Researcher: The target is secoisolariciresinol dehydrogenase from Fabaceae, possibly one domain of it: MASVSAVSAFVKRLEGKVAIITGGASGLGAATARLFSKHGAKVVIADIQDDLGLSVAKDLESASYVHCDVTKEEDVENAVNTTVSKHGKLDIMLNNAGISDKIKTSILDKTTTSLILRE

The starting binder is a 121-residue nanobody: DVQLQESGGGSVQAGGSLTLSCTASGLNFRYSFMGWYRQAPGKERELIATILLGDLIRYKDSVQGRFIITRDNTGDNTKSTVTLQMNRLKPEDTAVYYCNTEDVFTLEETWGQGTRVTVSS

Backbone model:
């Protein structure tokens, strides 16, 4: 990042933000995790695919993995609590865990994505 | 391949408004980070507005409250338009404005050719 202005943190679009990405171990979730990390976010990958999720997290500079079945409220609560304990806050929750293509498409709709932005 | 077409630049007096458009073909903008950059004479190119997945929007402080970025995802999924409405323009807003997209899956960036905006006193 030496080519960007040091006087503007805005260049990394997510600098200092803390995000949970559900379904982040593969597909669109993993791709989003990589792009979020590229833009300065601290990313928590929340998925049931432990080996894949750990691998994605290991490849990223400021990422970690938590096992999370989004159909279980206690798992979602644990993911949030772990994130806040580790990073002191939660800014963004991307609800990307798709069970089917219809669910995955709905998560990407404007209304679904408005639920992922927390400041 | 993705191609970006910017339009809407021109000359305006201070206090005026302009609307820039960026149209992409071969791309569904729902899977792209989009940004507007500008480059004033003798300055480095700077990011001024960005729209991320799910309409997460951020602005550079110097344009916050005056510029509005929007994305139109209606209609044909093979074409998308991102708009930058620029209000209460100032002479320091004079620059070449570029649209930029970054694909979520490939991480590749695409740049428009630029559109010139001139704001006179």
């Amino acid at each position: 990042m030496a080519s960007v202005s040091a006087v503007s943190a805005f260049v990394k679009r997510l600098e200092g933000k803390v995000a949970i990405i559900t379904g982040g171990a593969s597909g669109l979730g993993a791709a989003t995790a990589r792009l979020f990390s590229k833009h300065g976010a601290k990313v928590v990958i929340a998925d049931i695919q432990d080996d894949l999720g750990l691998s994605v997290a290991k490849d990223l500079e400021s990422a970690s993995y938590v096992h999370c079945d989004v159909t279980k409220e206690e798992d979602v609560e644990n993911a949030v609590n772990t994130t806040v304990s580790k990073h002191g806050k939660l800014d963004i929750m991307l609800n990307n865990a798709g069970i089917s293509d219809k669910i995955k498409t709905s998560i990407l709709d404007k209304t679904t994505t408005s639920l992922i932005l927390r400041e | 391949d993705v191609q970006l077409q910017e339009s809407g630049g021109g000359s305006v007096q201070a206090g005026g408004s302009l609307t820039l458009s960026c149209t992409a073909s071969g791309l569904n903008f729902r899977y792209s980070f989009m940004g507007w950059y500008r480059q004033a004479p003798g300055k480095e190119r700077e990011l001024i507005a960005t729209i991320l997945l799910g309409d997460l929007i951020r602005y550079k402080d110097s344009v916050q409250g005056r510029f509005i970025i929007t994305r139109d995802n209606t209609g044909d999924n093979t074409k998308s338009t991102v708009t930058l409405q620029m209000n209460r323009l100032k002479p320091e807003d004079t620059a070449v404005y570029y649209c930029n997209t970054e694909d979520v899956f490939t991480l590749e960036e695409t740049w428009g050719q630029g559109t010139r905006v001139t704001v006179s006193s």

How does it sit?

Modeller: It has no reliable placement on the target. Both the structures and the effects on binding discussed here are computed, not measured. Numbering runs sequentially along each chain, without an antibody scheme.

Researcher: What do the binder mutations G54->N in CDR2 and N100->R in CDR3 do?

Modeller: The predicted effect is negative. They replace a flexible glycine and add a positive charge, but neither design docks convincingly, so contacts offer no explanation.

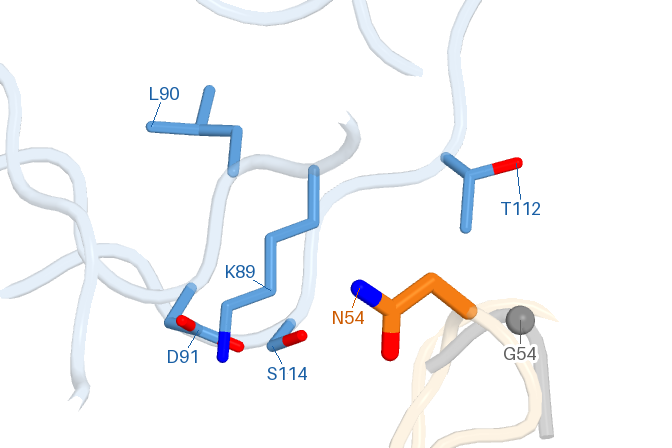
G54->N near target K89, L90 and D91, with the old binder overlaid on the new pose (old side chain gray, new orange, target residues blue). Dashes in these pictures mark polar contacts in a single prediction; the description keeps to bonds found in a majority of the models.

Researcher: And F33->M in CDR1 with E102->W in CDR3?

Modeller: The pair is expected to hurt. One ring becomes a flexible chain and an acid becomes a bulky ring, with the placement still unresolved.

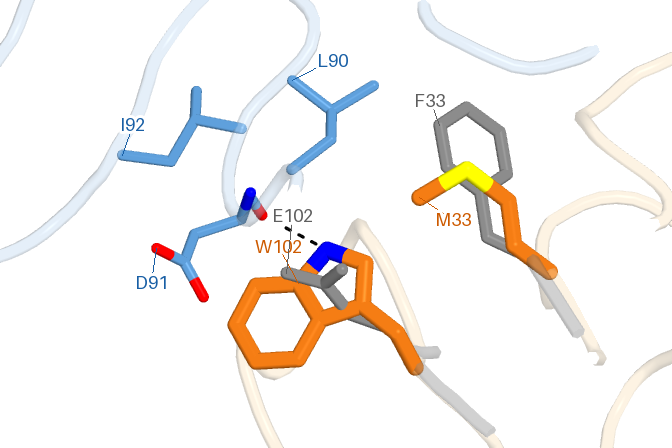
F33->M and E102->W near target L90, D91 and I92, with the old binder overlaid on the new pose.

Researcher: What about F33->I with E102->Y?

Modeller: Predicted binding is reduced, again without a dependable pose to interpret. The starting design remains the baseline.

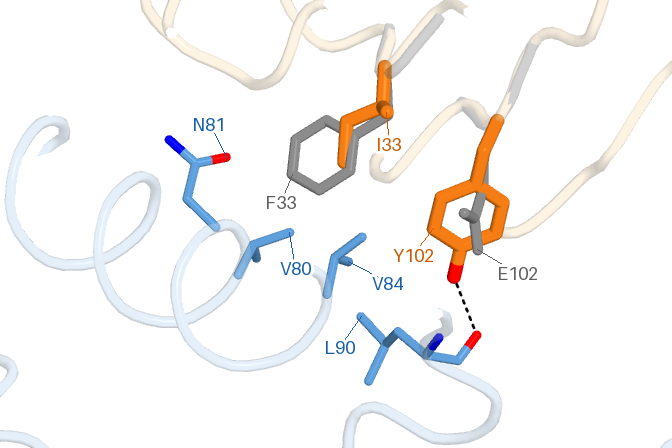
F33->I and E102->Y near target V80, N81 and V84, with the old binder overlaid on the new pose.

Researcher: What does L56->F in CDR2 do?

Modeller: It is expected to help, and this mutant becomes the baseline. The binder now has a defined pose, with its F56 against target L14, K17 and I92. A broad ring plausibly covers these hydrophobic side chains and the lysine's carbon stem better than leucine does.

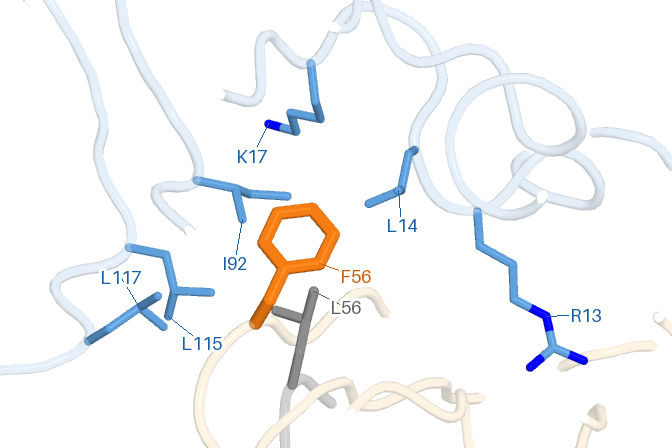
L56->F with target L14, K17 and I92.

Researcher: How about F29->Y in CDR1, with E102->L and L107->E in CDR3?

Modeller: The predicted effect is negative, and the pose becomes uncertain. In the baseline, binder F29 has no consistent partner and L107 rests on target L35. Binder E102 lies against target L35 and H39, forming a salt bridge to K38 and a hydrogen bond to H39. Leucine can make neither polar link, a possible cause that this mutant doesn't isolate.

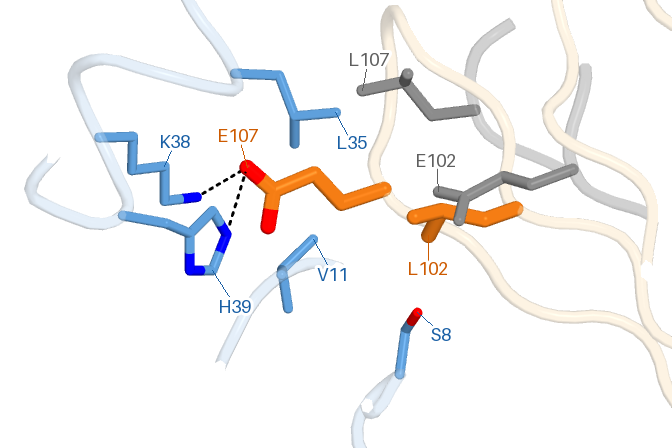
E102->L and L107->E with target L35, K38 and H39.

Researcher: And F105->T alone, in CDR3?

Modeller: Predicted binding is reduced. Binder F105 covers L28 and A31 on a target helix, whereas threonine only grazes them, probably because it is too short. Binder L47 and R58 also lose contact with target F10.

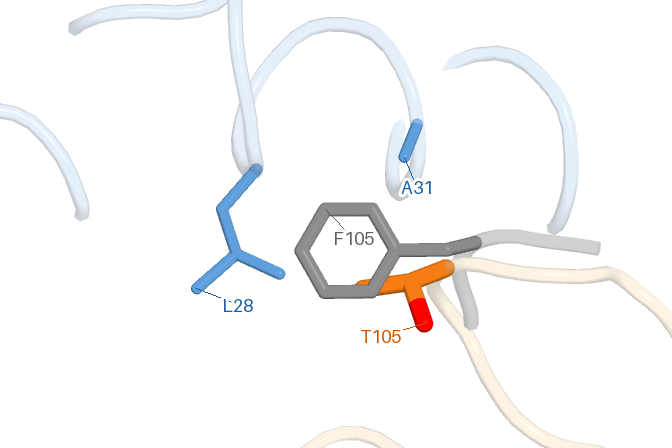
F105->T near target L28 and A31, with the old binder overlaid on the new pose.

Researcher: What happens with D55->L in CDR2 and L107->P?

Modeller: Predicted binding is essentially unchanged, so the baseline stays. Either side chain at binder position 55 meets target L115, while the proline gives up target L35 and just brushes K38. The binder moves, separating its L47 and R58 from target F10 and its F56 from target L14. The contacts don't explain why this costs so little.

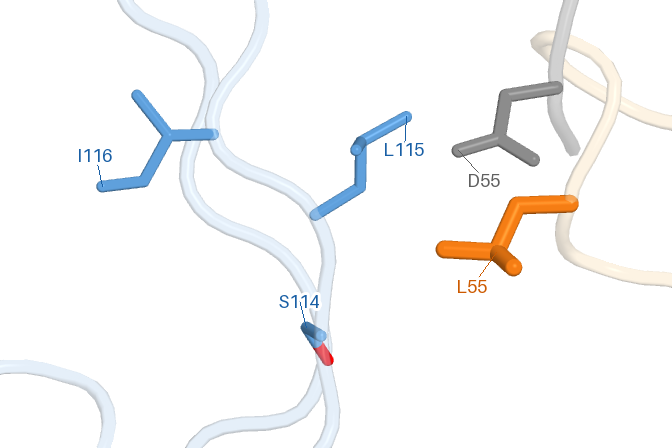
D55->L with target S114, L115 and I116.

Researcher: What about D55->G, F56->L and E102->L together?

Modeller: They are expected to hurt badly, and no reliable pose remains. The binder gives up the aspartate beside target L115, the ring on L14 and K17, and the acid linked to K38 and H39. Any of these could contribute.

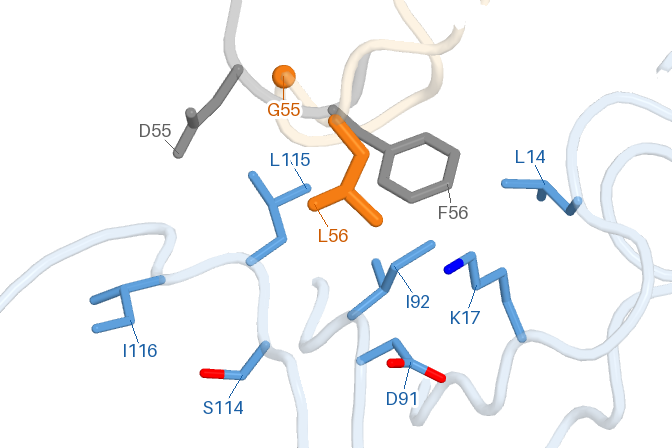
F56->L and D55->G near target L14, K17 and L115, with the mutant overlaid on the earlier pose.

Researcher: And E102->Q by itself?

Modeller: The predicted effect is strongly negative, with the placement lost. Glutamine is about the size of glutamate and can still form hydrogen bonds, but it is neutral. That suggests the charge pairing with target K38 matters.

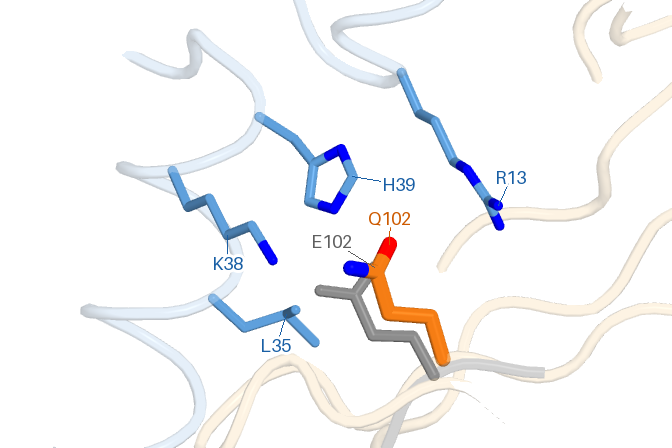
E102->Q near target L35, K38 and H39, with the mutant overlaid on the earlier pose.

Researcher: How about L53->V in CDR2 with N100->Y?

Modeller: Predicted binding is improved, and both mutations join the baseline. Binder N100 hardly reaches target R13, but tyrosine lies against it and forms a hydrogen bond, as suits a ring with a hydroxyl beside arginine. The pose adjusts: binder position 53 moves from target L117 to R118, and binder Y31 gains a hydrogen bond to the backbone of target E119. Neither mutation can take the credit alone.

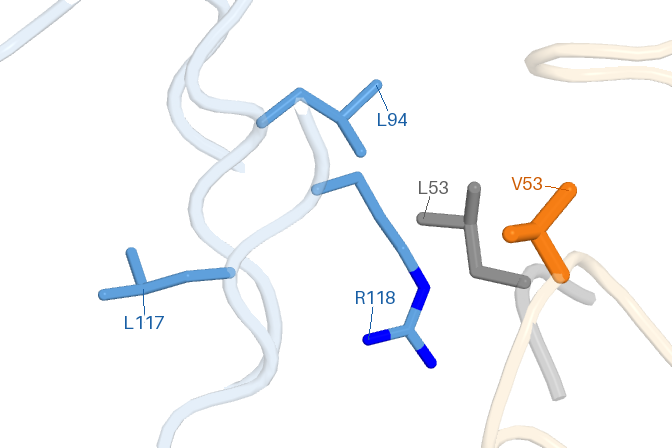
L53->V with target L94, L117 and R118.

Researcher: What does F33->L do?

Modeller: It sharply reduces predicted binding. Binder F33 sits among target R13, L14, L35 and H39, bridging a loop and a helix. With leucine the pose is unresolved, perhaps because a smaller, nonaromatic side chain cannot fill that space.

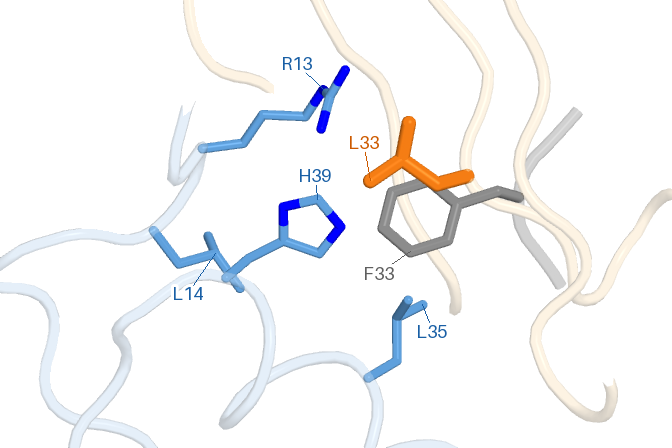
F33->L with target R13, L14, L35 and H39.

Researcher: And L52->K and R58->H in CDR2, with F105->N?

Modeller: The predicted effect is strongly negative, leaving no trustworthy placement. In the baseline, binder L52 meets target F36, binder R58 hydrogen bonds to the backbone of target R13, and binder F105 covers target L28 and A31. Putting lysine and asparagine against nonpolar surfaces is probably costly, though the histidine may contribute too.

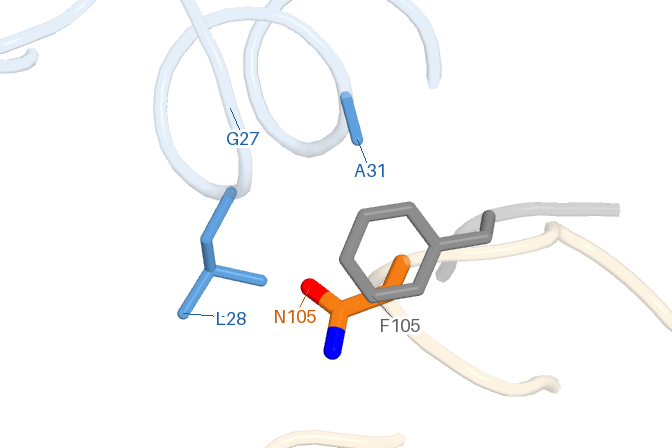
F105->N near target G27, L28 and A31, with the mutant overlaid on the earlier pose.

Researcher: What about R30->N in CDR1, with D55->A and F105->L?

Modeller: Predicted binding is greatly reduced. Binder R30 lies along target L28 and hydrogen bonds to N96 and the backbones of N95 and E119, whereas the shorter asparagine finds no lasting partner. Binder L105 keeps target L28 but loses A31, and binder position 55 stays marginal. In the altered pose, binder E102 gains a salt bridge to target R13, which apparently cannot compensate.

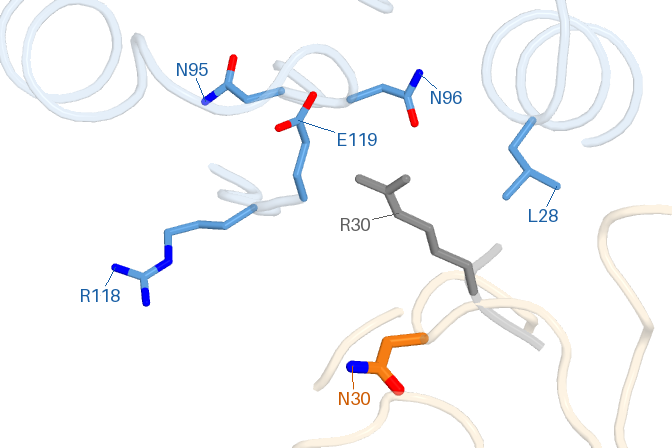
R30->N with target L28, N95, N96 and E119.

Researcher: How do F56->L, R58->I and L107->E fare?

Modeller: Together they are expected to hurt. Binder position 56 trades target L14, K17 and I92 for F36, and position 58 trades its bond to the target R13 backbone for contact with L14. Binder E107 keeps target L35 and replaces a backbone hydrogen bond to K38 with a salt bridge.

As the binder moves, its L47 and E102 gain target R13, but its R30 loses target L28 and its Y31 loses target T32 and L94. The lost packing may outweigh the new charge pairing.

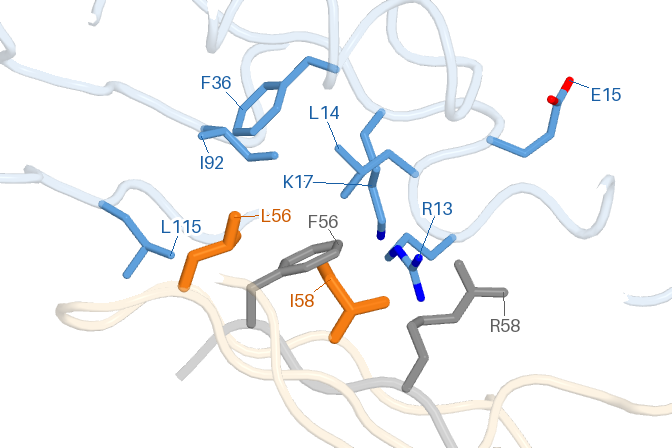
F56->L and R58->I with target R13, L14, K17, F36 and I92.

Researcher: And R30->V, F33->L and L52->M?

Modeller: The predicted effect is heavily negative, and the binder has no settled position. F33->L already does this alone, so we learn little about the other two, although valine cannot make the side-chain hydrogen bonds of an arginine.

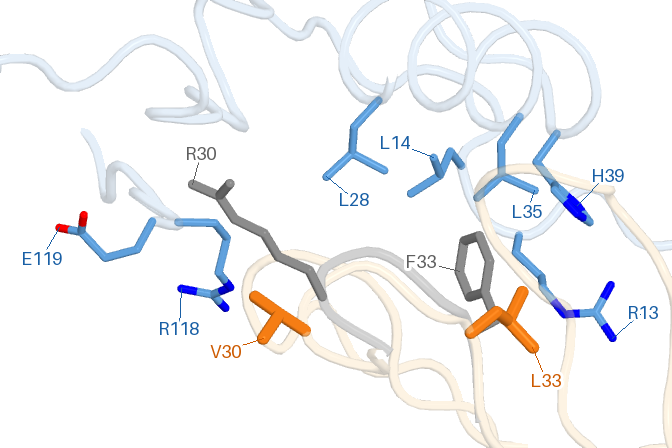
F33->L and R30->V near target R13, L28, L35 and E119, with the mutant overlaid on the earlier pose.

Researcher: What happens with F105->L and L107->A?

Modeller: Predicted binding is much reduced. Binder L105 again misses target A31. Binder L107 rests against target L35 and K38, with a backbone hydrogen bond to K38, while alanine only skims both. The pose changes, adding the salt bridge from binder E102 to target R13 but pulling binder R30 off target L28 and binder Y31 off target T32. The smaller side chains seem to cover the helix poorly.

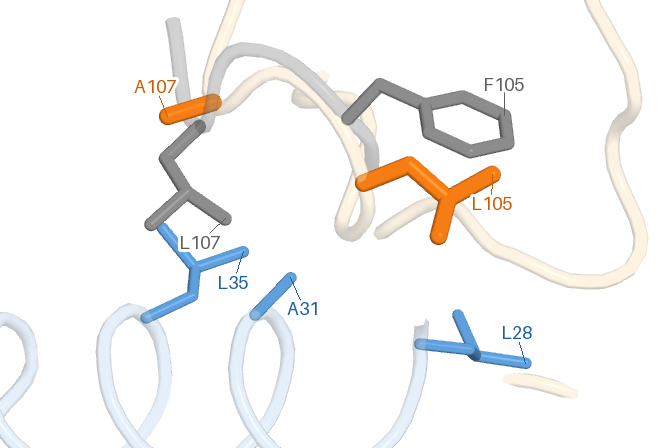
F105->L and L107->A near target L28, A31 and L35, with the old binder overlaid on the new pose.

Researcher: How about L52->V, D55->N and R58->Y?

Modeller: The predicted effect is positive, and all three enter the baseline. Binder V52 keeps target F36 and adds L14, while binder N55 has no regular partner. At position 58, the bond to the target R13 backbone gives way to a tyrosine lying against V11 and R13.

The binder resettles, so its framework L47 also meets target V11 and R13. Its F33 exchanges target R13 and L14 for F36, and its Y31 loses the bond to target E119. Closer CDR2 packing on the target loop could explain the gain, but the mutations cannot be separated.

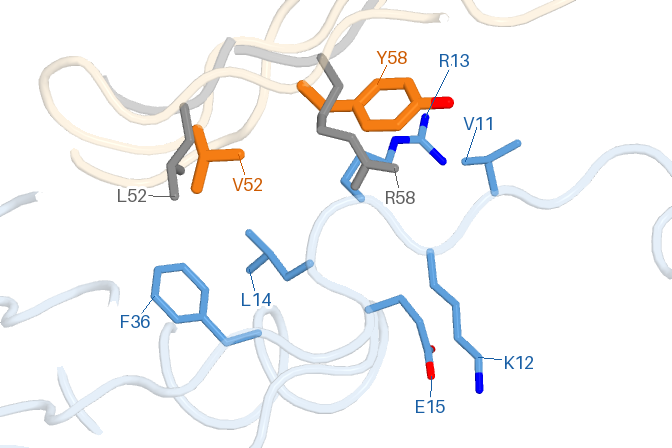
R58->Y and L52->V with target V11, R13, L14 and F36.

Researcher: And Y58->H, with V104->A in CDR3?

Modeller: That mutant is expected to hurt, so neither mutation is kept. The histidine fails to hold target V11 and R13. Binder V104 touches target L28, A31, T32 and L35, of which alanine retains only A31 and L35. Binder F33 regains target R13 and L14, and binder F105 adds target G27, but these apparently don't offset the losses.

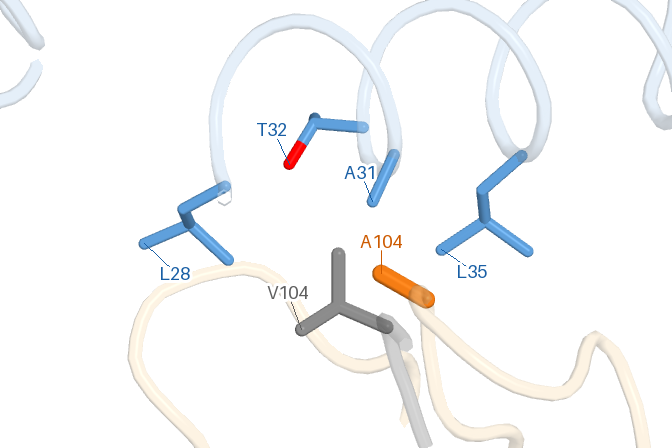
V104->A with target L28, A31, T32 and L35.

Researcher: Which design is best overall?

Modeller: The one carrying L52->V, L53->V, D55->N, L56->F, R58->Y and N100->Y. Its predicted binding is greatly improved over the start, and its interface is modelled with confidence.

Its sequence is: DVQLQESGGGSVQAGGSLTLSCTASGLNFRYSFMGWYRQAPGKERELIATIVVGNFIYYKDSVQGRFIITRDNTGDNTKSTVTLQMNRLKPEDTAVYYCYTEDVFTLEETWGQGTRVTVSS

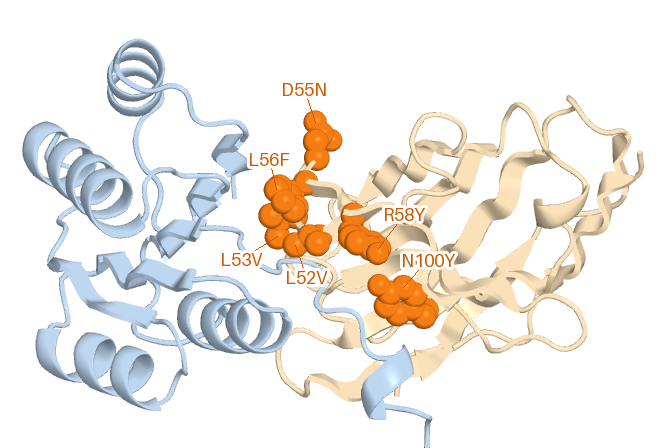
The whole final complex, with the target pale blue, the binder pale orange and side chains that differ from the start as orange spheres.

Researcher: What does this target want from a binder?

Modeller: The predictions favor broad hydrophobic coverage with a few well-placed polar partners. The clearest evidence comes from single mutations, which support phenylalanine at binder position 56 for target L14, K17 and I92, at 33 for L35, F36 and H39, and at 105 for L28 and A31. They also support glutamate at 102 for target K38 and H39.

Less directly, combined mutations favor binder Y58 and Y100 around target R13, valines at 52 and 53 near target F36, and the long R30 with nonpolar V104 and L107 along the target helix. In the final model, binder Y37 and T50 also hydrogen bond to target R13 and binder E109 forms a salt bridge with it, though no mutant tests them. Binder position 55 looks peripheral.

The predictions argue against replacing those three phenylalanines, even with leucine, against neutralizing E102, and against trimming the CDR3 side chains that cover the helix. An extra salt bridge is not favored when it comes at the price of that packing.